Designing a helical minibinder against a CopY family regulator

The CopY family transcriptional regulator from Actinomycetes posed a problem of mixed chemistry. Its helices presented aliphatic and aromatic side chains interspersed with charged ones, so a binder had to cover nonpolar surface without stranding a charge away from water or a partner.

The target sequence was: MAGRGPHGRTERRSSGELESEVLATLWSTERPLTPAEIQLEIGGDLAYNTVHTILKRLYDKGLVLREVDGRRGAYRPAKNAAELTAQAMHEALDRGPDPIAALRQFVTGLSPEEERALRELLTRGPA

The starting minibinder, 72 residues long, was: MTPEDRRELEEILRMLEAIQGRRREEYEEEMRRLEAAGASKLARRRAQYYYEQFDARIQAAIEYARKLLRQS

Folding the sequences together gives this model.
Amino acid sequence: MAGRGPHGRTERRSSGELESEVLATLWSTERPLTPAEIQLEIGGDLAYNTVHTILKRLYDKGLVLREVDGRRGAYRPAKNAAELTAQAMHEALDRGPDPIAALRQFVTGLSPEEERALRELLTRGPA
Amino acid sequence: MTPEDRRELEEILRMLEAIQGRRREEYEEEMRRLEAAGASKLARRRAQYYYEQFDARIQAAIEYARKLLRQS
Repeated sequence: MAGRGPHGRTERRSSGELESEVLATLWSTERPLTPAEIQLEIGGDLAYNTVHTILKRLYDKGLVLREVDGRRGAYRPAKNAAELTAQAMHEALDRGPDPIAALRQFVTGLSPEEERALRELLTRGPA
Repeated sequence: MTPEDRRELEEILRMLEAIQGRRREEYEEEMRRLEAAGASKLARRRAQYYYEQFDARIQAAIEYARKLLRQS
């Protein structure tokens, strides 16, 4: 489970990484999946109760939907997931009093190569 | 906003746009590699999902930066 794969693990798993993996699994299939099916598709040593907890969080965020008249206990991704992601980004940018600092913080989360390139463009080397 | 803030924001915007373009190129190459390797439909759709989530976030940041520049 570590790092989104069955192997390359450290013992650290972030909740956000697992949420992303569950969503990616649901988006990549063409049918709703039960928590057990999601667990099987992700693989590794992912605990069953962990999948339930993640699905509850995603459901509360509106990122997944439950089947109500088909397979009970199955989930599908919300059709507007990219729109919800964009909205969450806008809300994050609005939270602080300094939007330029908020955008700078966003780019800090990019890959190390992108972060280095951005730092070089935004700052001159020390004298 | 100060002139210094405006310049920094313009530089951030240019970087976001460049990063967005590079990521799109990397994604297109990844999809070609997956297709050439005979990757499953599941693997291709997973890669597409991760790209679309990244692109949605960076596009939102770009639009926000553009809005800030228009307000000043």

Every structure and outcome described here was computed, and none was measured. The binder's first helix lay against the target's I100, V107 and their neighbours, while its second made contacts stretching from the target's W27 region to F106 and D94. Each variant was made from the best design so far, called the template.

The first variant changed L to S at position 42, Y to F at 50 and A to L at 61, all in the second helix. L42 had rested on the target's S28 and T29, Y50 on its A24, and A61 on its F106. The variant ranked lower. S42 hydrogen-bonded to target S28, F50 added target S20, and L61 reached target M89 and L103, but the binder's Q53 and R57 lost target T85. The larger leucine may have disturbed the fit between helices, although its effect was not isolated.

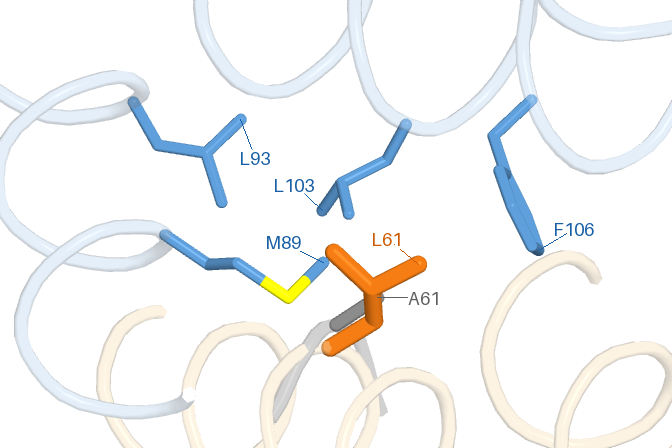
A to L at position 61, with the old side chain gray, the new one orange, and target M89, L103 and F106 blue. Here and below, any dashes link polar atoms that lie close in one sampled model; some don't hold up in repeat predictions, and the text doesn't count them.

The second variant changed M to W at position 15 and R to L at 57. M15, in the first helix, had touched target L118, and R57 had lain against target T85 and F106. The predicted effect was negative. W15 met target V107 instead, while L57 kept F106 and traded T85 for M89 and L118 on the target. New nonpolar contacts evidently did not guarantee a better fit.

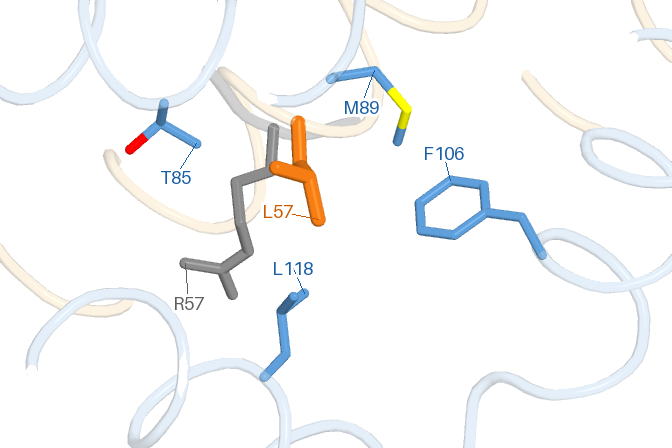
R to L at position 57, near target T85, M89, F106 and L118.

Next came E to K at position 8 and K to E at 41. E8 had touched target I100 and formed a salt bridge with target R104, while K41 had paired with target E30. The modelled interface deteriorated sharply, and the binder could not be placed reliably. Each reversal would bring like charges together, so repulsion was a likely cause.

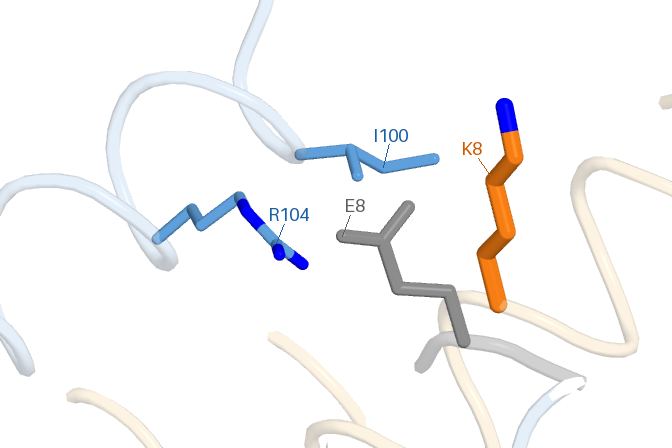
E to K at position 8, beside target I100 and R104.

The fourth variant combined E to Q at position 30, which had no lasting contact with the target, and L to R at 42, which sat on target S28 and T29. It ranked higher and became the template. Q30 stayed out of the interface, whereas R42 kept target S28 and formed a salt bridge with target E41. Arginine probably suited this polar patch better than leucine, though the bridge itself was not necessarily the reason.

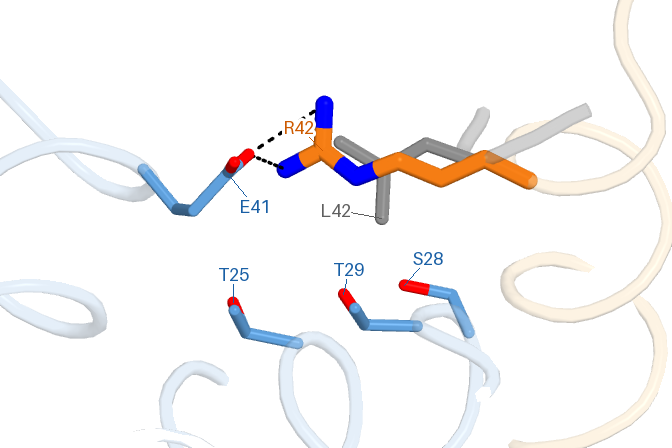
L to R at position 42, with target S28, T29 and E41.

The fifth variant changed L to M at position 9 and A to K at 61, where the old residues had touched target I100 and F106, respectively. It was expected to be a much weaker binder, and no dependable binding arrangement emerged. A long, charged lysine probably fitted badly among the nonpolar residues around position 61, although M9 may have contributed.

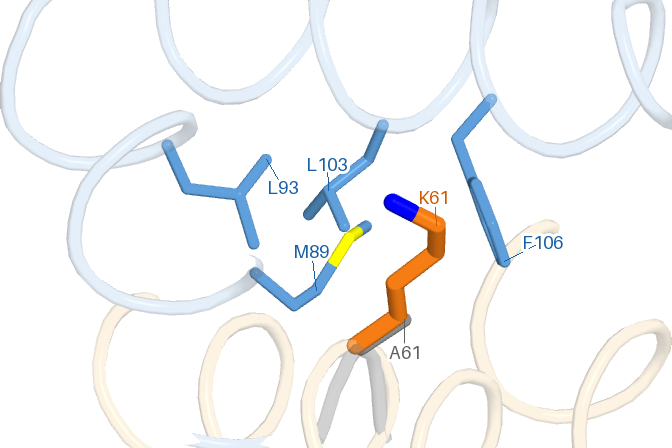
A to K at position 61, overlaid on the template's pose near target M89, L103 and F106.

Another variant carried R to Y at position 45, Y to W at 49 and A to M at 65. R45 had hydrogen-bonded to the backbone of target W27 and touched target S28. Y49 had covered the target's L23, A24 and W27, and A65 had grazed its L103. The predicted effect was strongly negative, leaving the binder's placement uncertain. Loss of the backbone bond and crowding by larger side chains were both plausible causes.

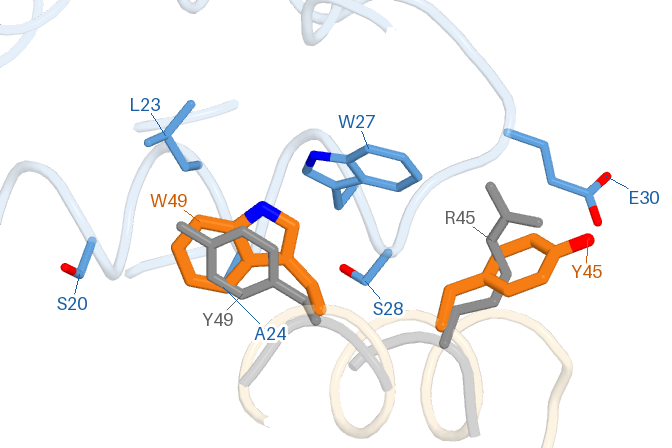
Y to W at position 49 and R to Y at 45, around target L23, A24, W27 and S28.

The seventh variant changed E to H at position 26, outside the interface, and Y to K at 64. Y64 had lain across target H90, L93 and D94, hydrogen-bonding to the aspartate. This design ranked far lower and gave no trustworthy complex. Lysine could in principle pair with an aspartate, but it probably could not replace the broad face of the ring.

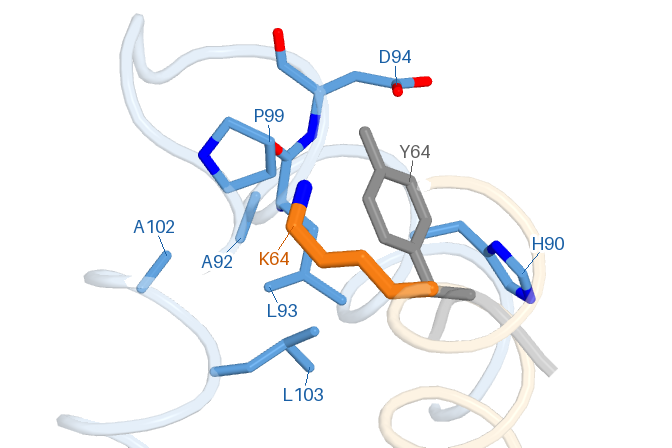
Y to K at position 64, superimposed on the template's pose beside target H90, L93 and D94.

The eighth variant changed M to Q at position 31, E to M at 52 and Q to M at 53. M31 had no regular target partner, E52 had brushed target W27 and A82, and Q53 had hydrogen-bonded to target T85. The modelled interface improved, and all three mutations were carried forward. M52 settled onto the target's W27 and A82, and M53 onto its A81, A82 and T85, while Q31 remained uninvolved. Flexible, nonpolar methionines seemed to suit this alanine-rich surface well enough to offset the lost hydrogen bond.

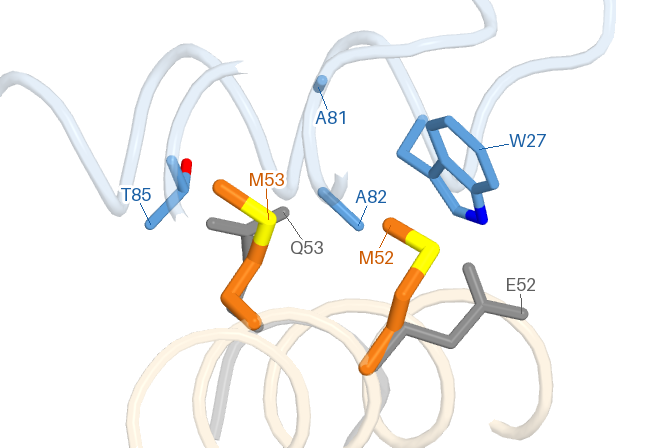
Q to M at position 53 and E to M at 52, facing target W27, A81, A82 and T85.

Then came R to N at position 46 and Q to M at 48. In the template, R46 had formed a salt bridge with target E21 and touched target A24, and Q48 had only skimmed target W27. The result ranked far lower. The binder shifted, N46 scarcely reached target E21, and M48 grazed target S28. K41 also lost its bridge to target E30, and R42 left target S28. Asparagine, short and neutral, probably failed to anchor this end of the helix.

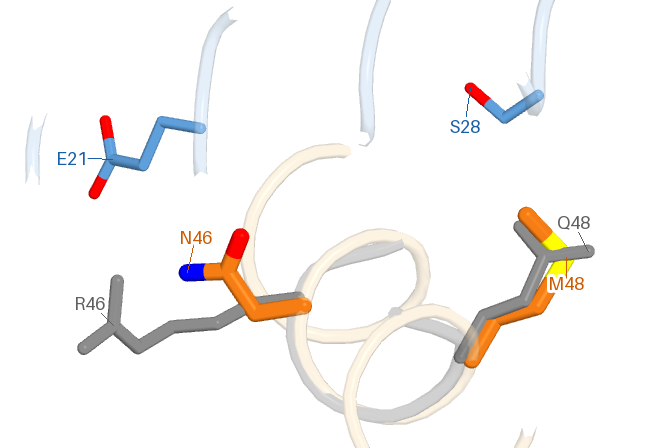
R to N at position 46 and Q to M at 48, near target E21 and S28, with the old binder overlaid on the new pose.

The tenth variant changed I to L at position 12, Q to R at 48 and K to Q at 67. I12 had rested on target L103 and R104, Q48 had skimmed target W27, and K67 had paired with target D94. A weaker binder was expected. L12 added target V107, but R48 held no stable contact and Q67 merely brushed target H90. The bonds from K41 to target E30 and from R45 to the target backbone also disappeared, so polar losses probably outweighed the added packing.

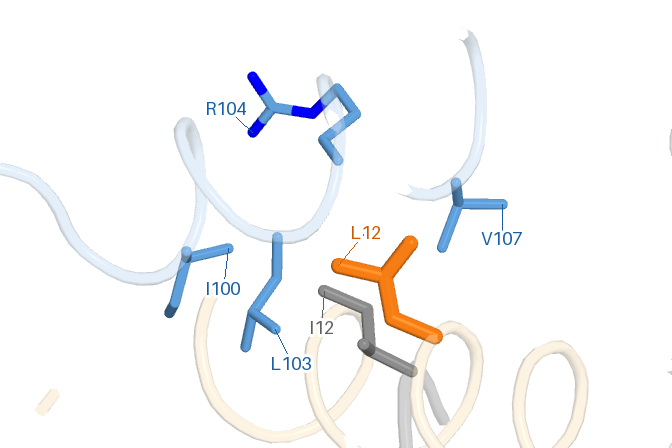
I to L at position 12, among target L103, R104 and V107.

The next variant changed E to D at position 8, which had engaged target I100 and R104, and R to P at 42, which had engaged target S28 and E41. The predicted effect was roughly neutral, and the template was retained. D8 kept the bridge to R104 but lost I100. P42 kept only S28, and the binder's R46 gained a hydrogen bond to target T25. Charge thus seemed to matter more than length at position 8, while the bridge from position 42 appeared dispensable.

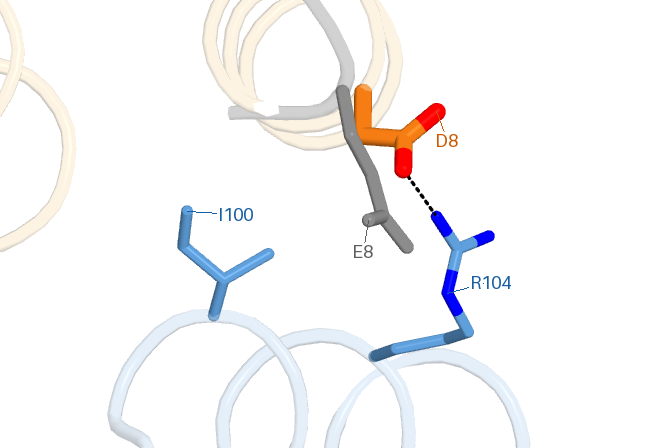
E to D at position 8, next to target I100 and R104.

The twelfth variant changed A to S at position 61, against target F106, and A to I at 65, at the edge of target L103. The modelled interface deteriorated greatly. S61 made only glancing contact with target M89, L103 and F106. Although I65 pressed on target L103 and Q48 hydrogen-bonded to target W27, M15 lost target V107 and L68 lost target P99. A hydroxyl may have been unwelcome on this nonpolar surface, or isoleucine may have propped the helices apart.

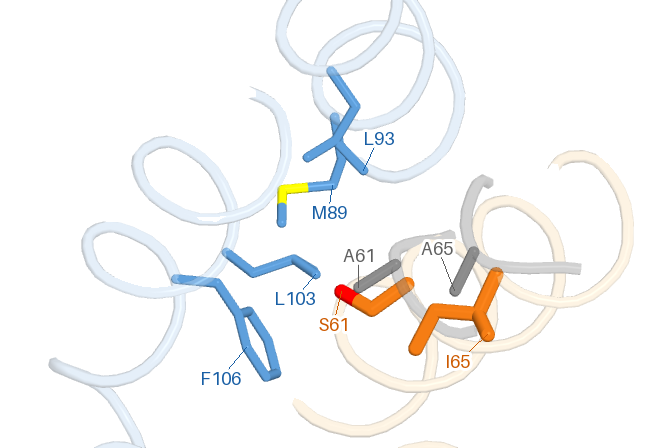
A to S at position 61 and A to I at 65, with target M89, L103 and F106.

Another variant changed M to Y at position 53 and R to W at 57. M53 had covered the target's A81, A82 and T85, and R57 its T85 and F106. The predicted effect was large and negative. W57 added target M89, but Y53 lost target A81, M52 lost target A82, and A60 lost its own contact with M89. The rigid rings probably displaced neighbouring side chains, at a cost that new polar bonds elsewhere did not repay.

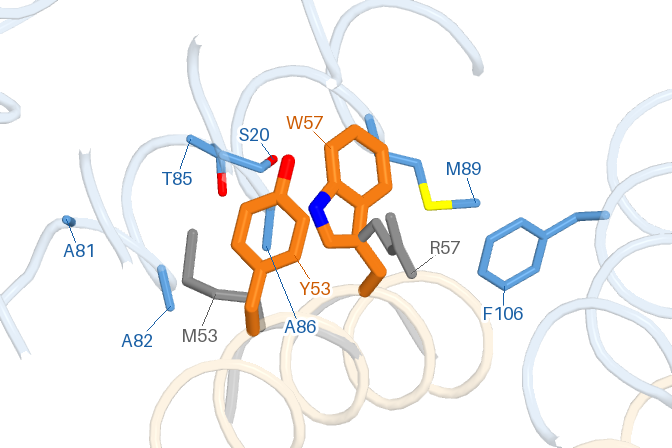
R to W at position 57 and M to Y at 53, near target A81, A82, T85, M89 and F106.

The fourteenth variant changed L to Q at position 9, by now only lightly touching target I100 and L103, and R to V at 45, which had held the target's W27 backbone and S28. It ranked far lower, with no reliable placement. Valine's side chain cannot donate a hydrogen bond, which again suggested a role for R45, though added polarity at position 9 could also have hurt.

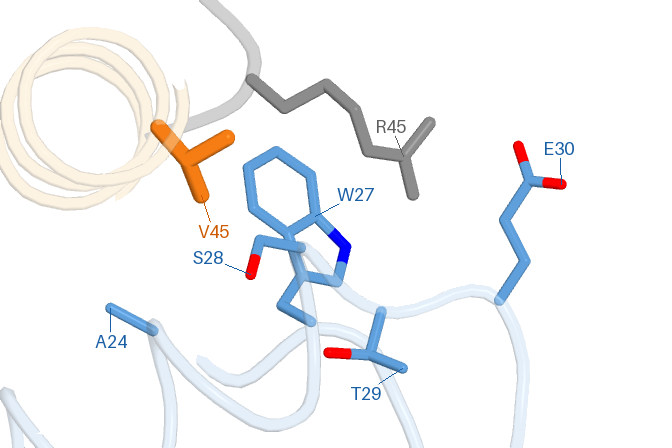
R to V at position 45, beside target W27, S28 and E30.

The following variant changed R to E at position 23 and Y to F at 50. R23 had just reached target E114, while Y50 had hydrogen-bonded to target E21 and rested on target A24. The ranking was essentially unchanged, and neither mutation was kept. F50 retained A24, though the binder's R46 lost it, and E23 sat near the like charge of target E114. The tyrosine hydroxyl apparently contributed little.

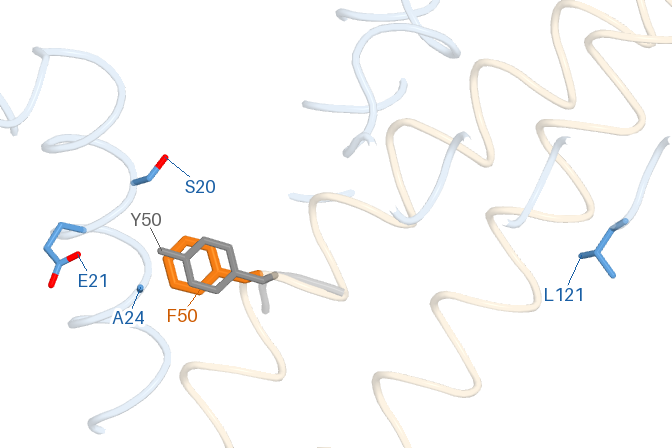
Y to F at position 50, with target S20, E21 and A24.

The sixteenth variant changed Q to E at position 48, on the fringe of target W27, and Y to F at 49, over target L23, A24 and W27. It was expected to be a stronger binder and became the template. E48 hydrogen-bonded to W27, while F49 preserved the tyrosine's packing. The carboxylate may have been a better acceptor for the indole NH, and phenylalanine may have been easier to bury, but the two effects were not separated.

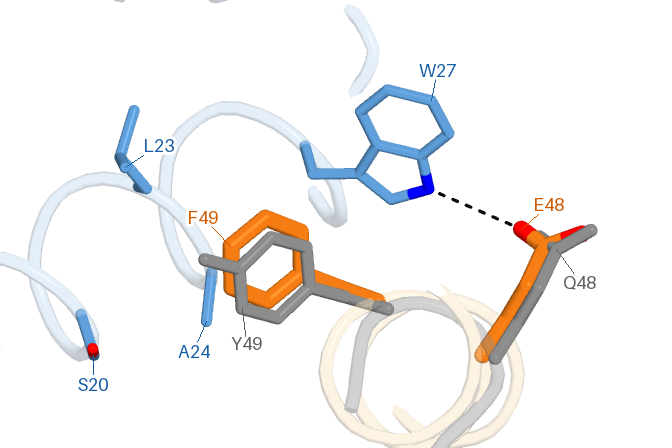
Y to F at position 49 and Q to E at 48, around target L23, A24 and W27.

The seventeenth variant changed L to I at position 16, which had rested on target F106 and V107, and M to G at 52, which had covered target W27 and A82. The modelled interface deteriorated. I16 lost F106, G52 hardly reached A82, and E48 lost its bond to target W27, although L9 gained contact with target I100. Reduced packing against the target's aromatic rings was a likely cause, perhaps compounded by glycine's poor helix propensity.

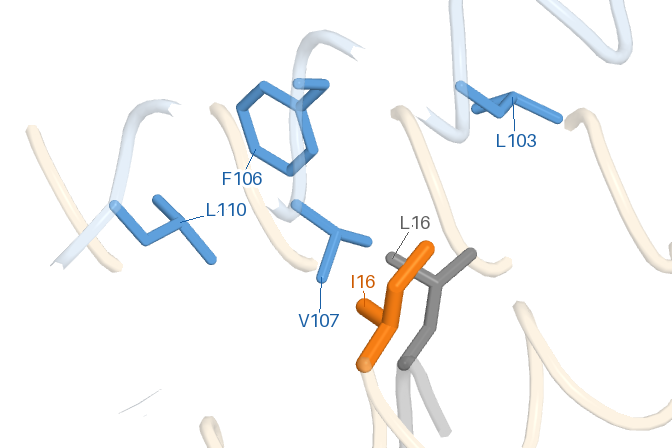
L to I at position 16, near target F106, V107 and L110.

The best design was therefore the sixteenth variant, which ranked far higher than the start and had a confidently predicted interface. It carried E to Q at position 30, M to Q at 31, L to R at 42, Q to E at 48, Y to F at 49, E to M at 52 and Q to M at 53.

Its sequence was: MTPEDRRELEEILRMLEAIQGRRREEYEEQQRRLEAAGASKRARRRAEFYYMMFDARIQAAIEYARKLLRQS

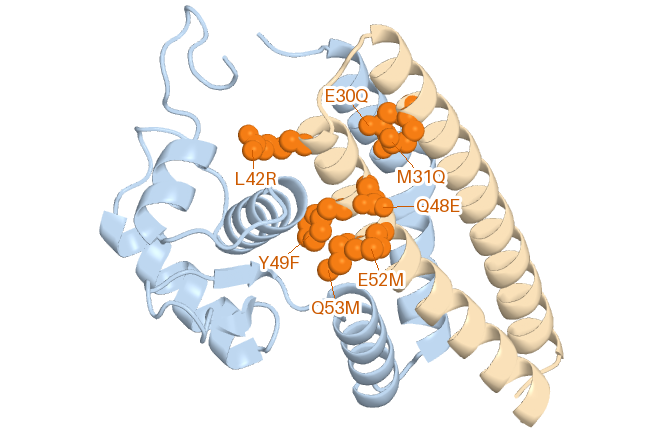
The final complex, with the target pale blue, the binder pale orange, and side chains that differ from the start as orange spheres.

Because mutations always came in groups, the preferences of single positions remained inferences. The predictions favored a closely fitted nonpolar centre: F49 over the target's L23, A24 and W27, methionines at 52 and 53 around its A82, and L16 and a small A61 against its F106. They also favored the long, flexible R57 across target T85 and F106, and the ring of Y64 on target H90, L93 and D94.

Around that centre, the predictions favored an acid at position 8 for target R104, bases at 41 and 46 for target E30 and E21, and R45 and E48 as hydrogen-bonding partners for target W27. Position 42 accepted arginine or proline, and position 50 tyrosine or phenylalanine. They disfavored reversing the paired charges, replacing the arginines at 45, 46 and 57, putting bulky rings at 53 and 57, and adding size or polarity in place of the alanines at 61 and 65.